How do you get a small protein to grip a surface that is oily in one spot and charged in the next? That was the problem posed by this site on a hydrolase from Hyphomicrobiales, where helices and loops set hydrophobic side chains among acids and bases. Covering a hydrophobic patch generally pays, but taking water away from a nearby charge costs energy unless a partner replaces it.

Here is the target: MGPPTLYLDVDGVVTTVGYQRQAGKDTLNPAQVALVAALVREFDARVVVSSTWRVDDCRPTLVEAGLPENCFHPDWRTAILPTSRDAETGGMLPAEQAGRGDEITEHATRNRITHYLVLDDVEVGPAHAGRHVRPLAEAGLREADVALARSRLARM

And here is the starting design, a 91-residue minibinder: MTELERKIREFDRELYLIEGDLDRLRRRVERGSADPEQIFLHLKNKMRGLASYARQLIDENPKLEEKFGGLIIRLFKTAFDIEEAYKRKRQ

The binder faced the site with two helices, and each mutant was made from the running best, initially this design. Every structure and every shift in binding that follows was computed by a model, not measured.

## Mutant 1: Y16G

Let's begin on helix 1, where the binder's Y16 lay against the target's V17, Q20 and R21. Adding Y16G to the binder was predicted to make binding far weaker. The model could no longer place the binder with confidence. Glycine removed the whole side chain and tends to loosen helices, so either effect could have been responsible.

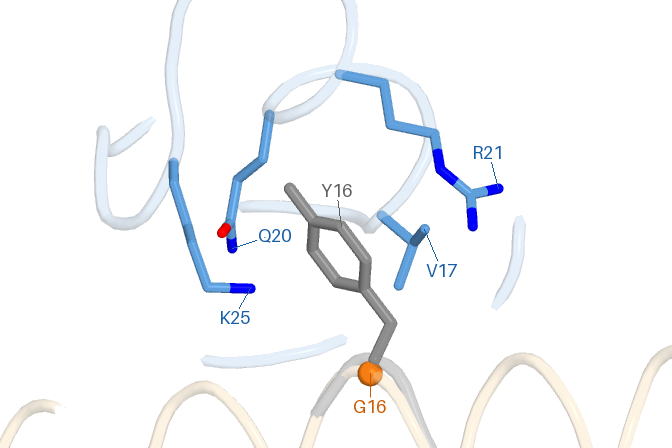
Y16G laid onto the earlier pose, with the old side chain in gray, the new residue in orange, and target V17, Q20, R21 and K25 in blue. In every panel, a dashed line is a polar contact in that particular model; the text follows the consensus of the predictions, so the two can differ.

## Mutant 2: D21H, R27I and Y53F

The binder's D21 hydrogen-bonded to target T52 while sitting near another acid, target D11. Its R27 formed a salt bridge with target D26, and its Y53 rested on target L93. Predicted affinity following D21H, R27I and Y53F turned out about the same, so they were left behind.

In a shifted pose, H21 hydrogen-bonded to target D11 and lay against T52 and W53, F53 covered target M92 and L93, and I27 had no lasting partner. The binder gained a salt bridge at E19 but lost those at positions 27 and 31, so gains and losses may have cancelled.

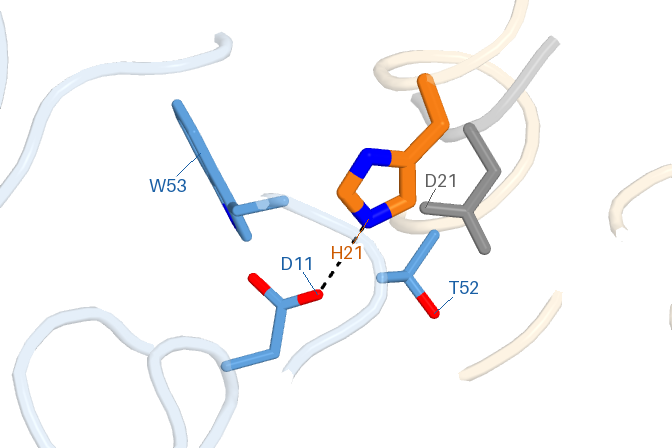
D21H beside target D11, T52 and W53.

## Mutant 3: E19R

Now consider E19R, at a binder glutamate that only grazed target K25. Relative to the running best, computed affinity was sharply lowered, and no reliable pose emerged. Putting a positive charge beside a lysine probably turned attraction into repulsion, which can act without close contact.

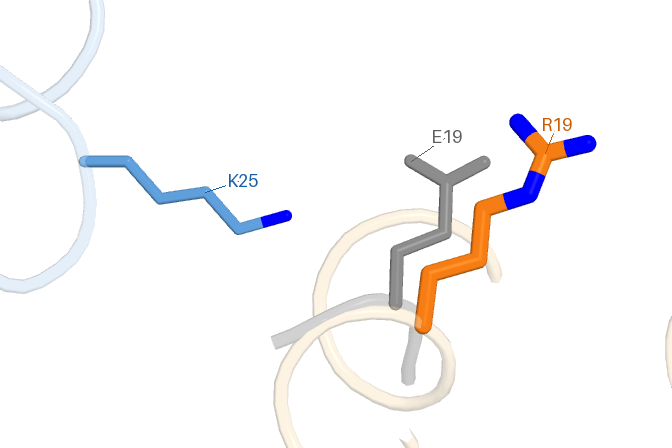
E19R beside target K25.

## Mutant 4: R24Y

The binder's R24 paired its charge with target D26 and leaned on target W53. Think of R24Y as a major downgrade to predicted binding. There was no trustworthy pose to inspect, but although tyrosine might have packed against a tryptophan, it had no positive charge to offer the aspartate.

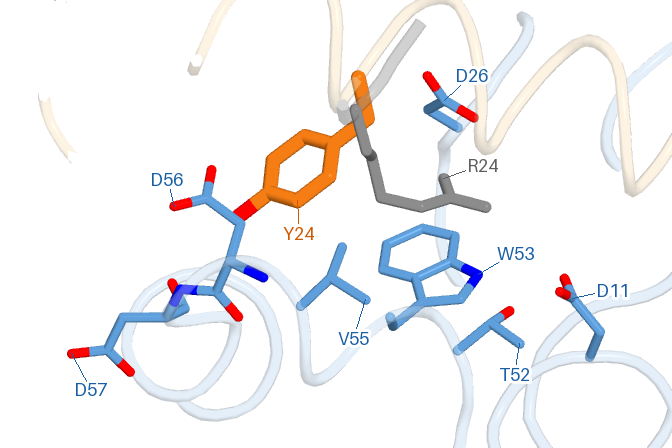
R24Y laid onto the earlier pose, with target residues including D26, W53 and V55.

## Mutant 5: Q38I

Over on helix 2, the binder's Q38 brushed target I80 and P82. With Q38I, recognition of the target was expected to continue essentially unaltered. The isoleucine did settle against both residues, but that extra hydrophobic contact apparently bought little. The starting design remained the running best.

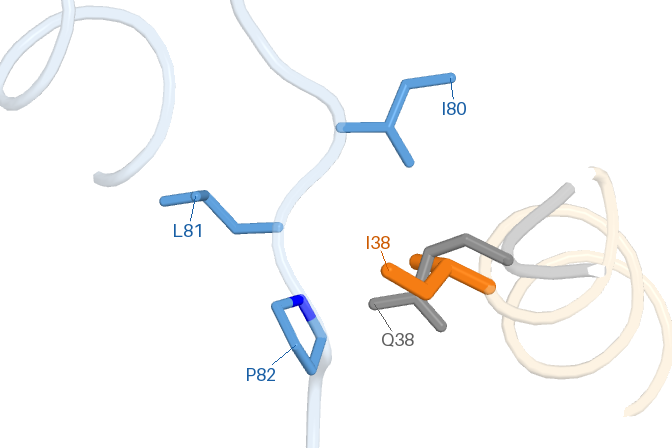
Q38I beside target I80, L81 and P82.

## Mutant 6: K46M

The binder's K46, also on helix 2, made glancing contact with target T52 and P94. Scoring of K46M placed its predicted binding above the running best, and the change was kept.

The methionine itself held no steady contact with the target. Elsewhere, binder E19 gained a salt bridge to target K25, L41 met target I80, and H42 took over from I39 against target V55. Perhaps removing a poorly paired charge let the neighbors sit better, though the contacts gave no direct explanation.

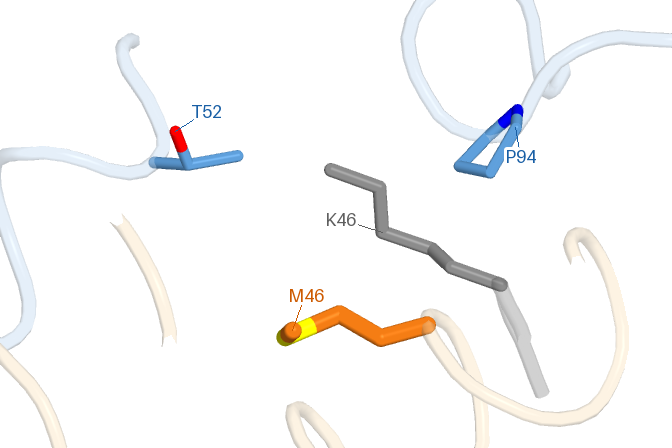
K46M with target T52 and P94.

## Mutant 7: Q38D

In this new running best, binder Q38 lay against target I80 and hydrogen-bonded to its backbone. Adding Q38D was predicted to make binding tighter, and it too was carried forward. The aspartate stayed against I80 and formed a salt bridge with target R77, although binder Y53 came off target L93. Remember that isoleucine had made little difference here, albeit before K46M. That suggested a position that rewarded complementary charge more than extra packing.

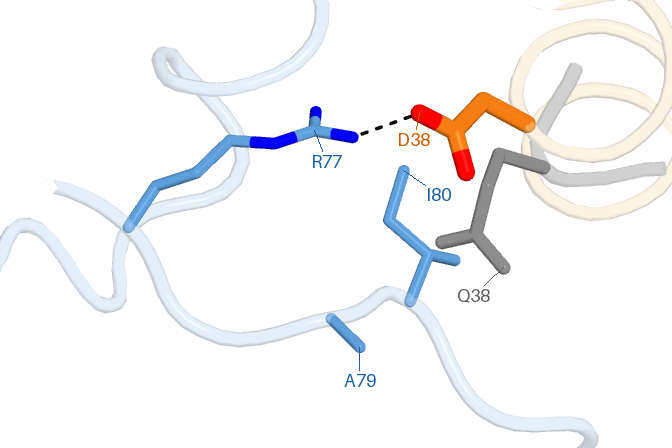
Q38D with target R77, A79 and I80.

## Mutant 8: D23E

Back on helix 1, binder D23 just reached target K25. Modelled affinity following D23E turned out practically unchanged, and the aspartate stayed. The longer glutamate lay along K25 but also approached the target's negative D26, so repulsion may have offset the added contact.

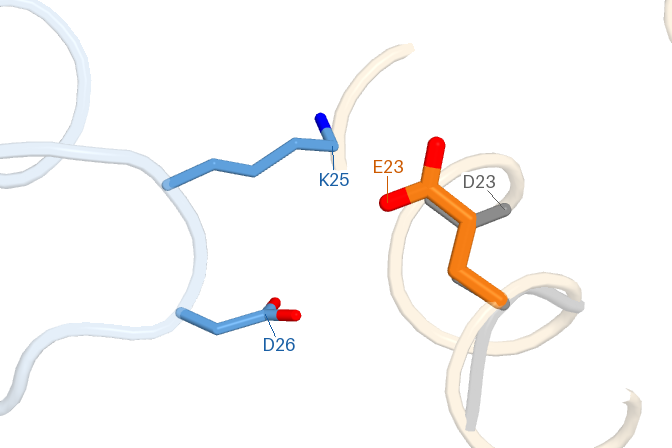
D23E near target K25 and D26.

## Mutant 9: Y16A

Consider Y16A, again at the binder tyrosine that covered target V17, Q20 and R21. Against the running best, predicted affinity was greatly lowered, and the model found no convincing pose. Alanine suits helices well, so glycine's flexibility was unlikely to have been the whole story earlier. Both changes removed the large aromatic side chain, and its packing was probably what mattered.

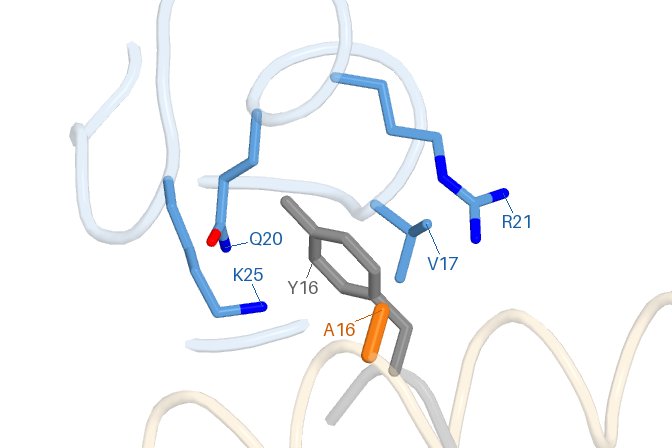
Y16A laid onto the earlier pose, with target V17, Q20, R21 and K25.

## Mutant 10: G20N, R28V and S52A

The binder's G20 skimmed target K25 and D26, its R28 hydrogen-bonded to the backbone of target V55 and rested on D56, and its S52 lightly touched target A87, G91 and M92. Think of G20N, R28V and S52A together as an upgrade to predicted binding. All three entered the running best.

N20 hydrogen-bonded to target Q20 and lay against K25, V28 kept the D56 contact without the backbone bond, and A52 nestled against target G91. Binder D23 also gained a salt bridge to target K25. Filling the space left by glycine may have helped, as may alanine's liking for helices, but we can't credit any one change.

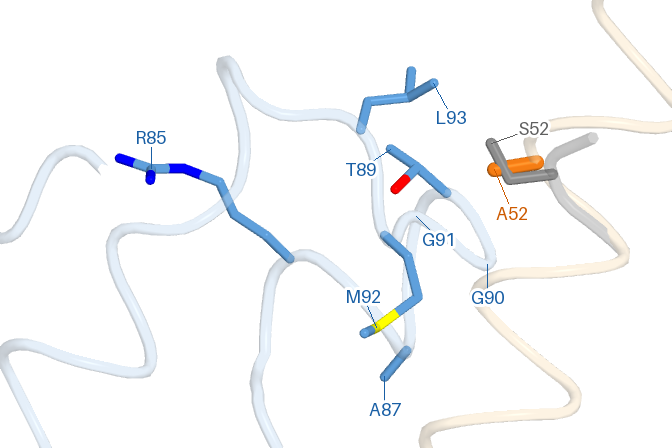
S52A beside target residues including A87, G91 and M92.

## Mutant 11: R48L

On helix 2, binder R48 stretched across target D86, A87 and G90. With R48L, recognition of the target was expected to deteriorate severely. The leucine merely grazed target T83, and although binder N45 gained a hydrogen bond there, R13, Y16 and D21 on helix 1 each lost some packing. Arginine's reach, and perhaps its charge near D86, seemed to steady the wider interface.

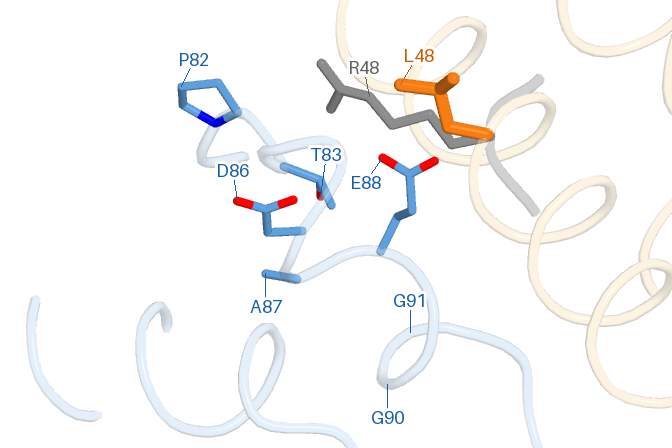
R48L with target residues including T83, D86, A87 and G90.

## Mutant 12: R31L, N45T and Y53V

Binder R31 formed a salt bridge with target D56, N45 hydrogen-bonded to the backbone of target L81, and Y53 brushed target M92 and L93. Scoring of R31L, N45T and Y53V placed their predicted binding below the running best. Neither L31 nor V53 held on to the target, and T45 only skimmed target D86. The lost polar pairings were a plausible cause, though their shares could not be separated.

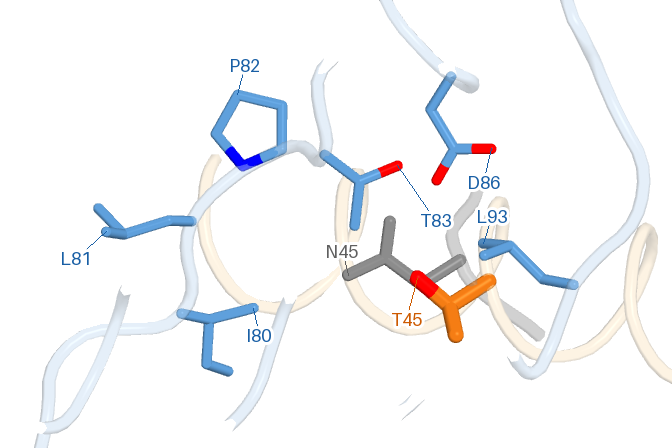
N45T with target residues including L81, T83 and D86.

## Mutant 13: E10L, R13D and I39P

The binder's E10 and I39 had no regular partners by now, while its R13 rested on target V17 and A137. Adding E10L, R13D and I39P was predicted to make binding much weaker.

Locally, things looked reasonable: L10 grazed target M92, D13 kept V17 and paired with target R21, and P39 met target V55. But the pose shifted, and binder D38 lost its hold on target R77 and I80. Proline may have distorted helix 2, although the other changes could also have contributed.

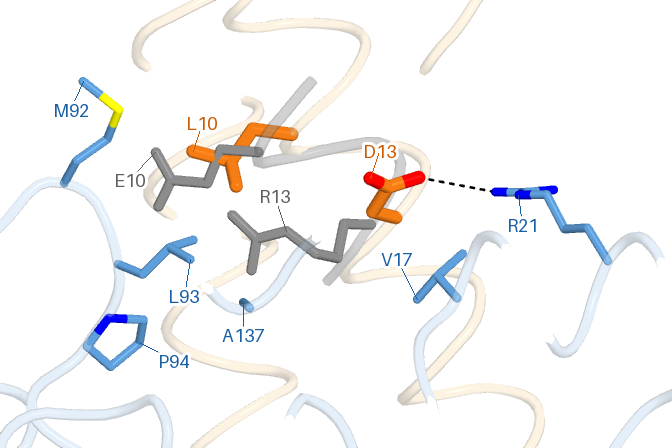
R13D and E10L with target residues including V17, R21, M92 and A137.

## Mutant 14: D23Y, D38W and R55H

Binder D23 was paired with target K25, D38 was paired with target R77 while touching I80, and R55 skirted target T89, G90 and G91. Computed affinity following D23Y, D38W and R55H turned out lower. In an altered pose, W38 spread over target V55, R77 and I80, Y23 scarcely reached target D26, and H55 made no persistent contact. The added bulk apparently failed to repay the lost salt bridges.

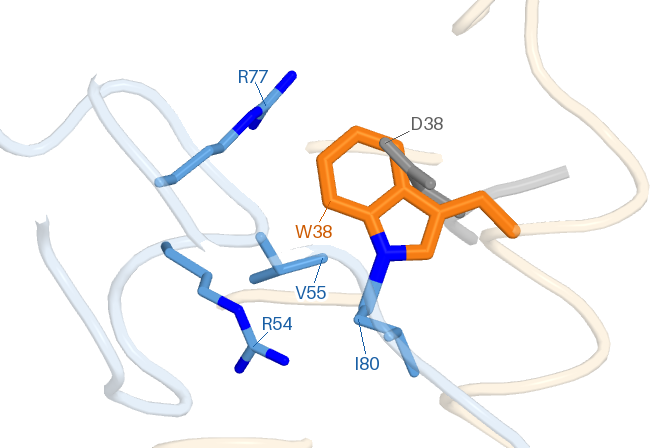
D38W with target R54, V55, R77 and I80.

## Mutant 15: I39P

Consider I39P by itself, at a binder position with no stable target contact. Relative to the running best, predicted affinity was lowered. The proline lightly touched target V55 and I80, and binder L41 slipped off I80. Proline lacks the backbone hydrogen that a helix uses for bonding, so a disturbed helix 2 was the likely cause. The loss was milder than in mutant 13, suggesting that E10L, R13D or both had added to the damage there.

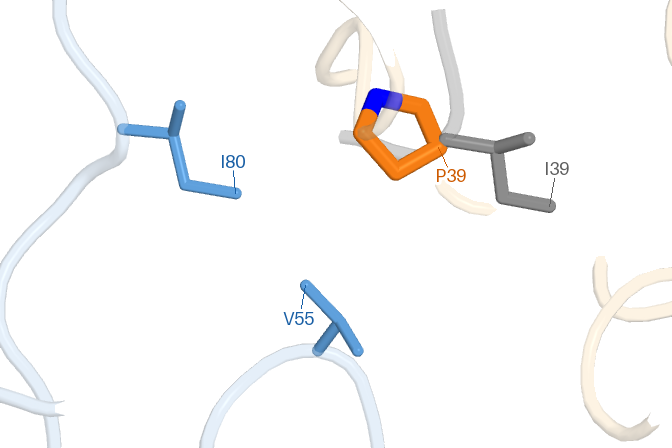
I39P near target V55 and I80.

## The final design

The overall best was mutant 10, carrying G20N, R28V, Q38D, K46M and S52A. It was predicted to bind far better than the start, with a confidently modelled interface.

Here is its sequence: MTELERKIREFDRELYLIENDLDRLRRVVERGSADPEDIFLHLKNMMRGLAAYARQLIDENPKLEEKFGGLIIRLFKTAFDIEEAYKRKRQ

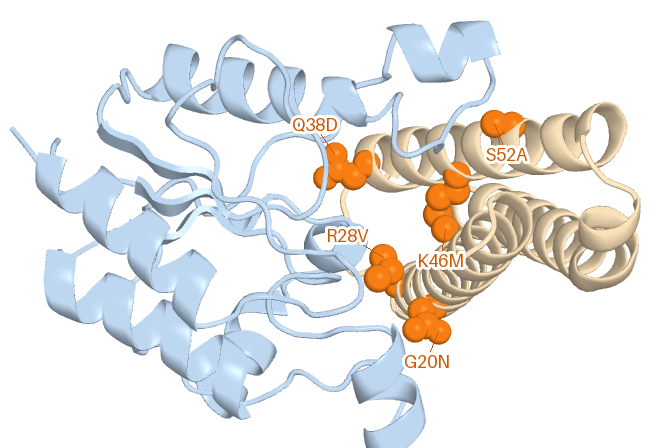
The whole final complex, with the target in pale blue, the binder in pale orange, and side chains that differ from the start as orange spheres.

So what did this target want from a binder? On helix 1, the predictions favored a large aromatic side chain at position 16, against target V17, Q20 and R21, and arginine at 24, serving both target D26 and W53. Around these ran matched charges: binder D12 with target R21, D23 with target K25, R27 with target D26, and R31 with target D56.

On helix 2, they favored an acid at 38 facing target R77, an uncharged methionine at 46, and a long arginine at 48 across target D86, A87 and G90. Binder N20, V28 and A52 were supported only as a group.

The things to avoid, by these predictions, were shrinking position 16, replacing the arginines at 24 or 48, putting a positive charge at 19, and introducing proline at 39. Trading polar partners for hydrophobic bulk brought no predicted gain in any combination tried.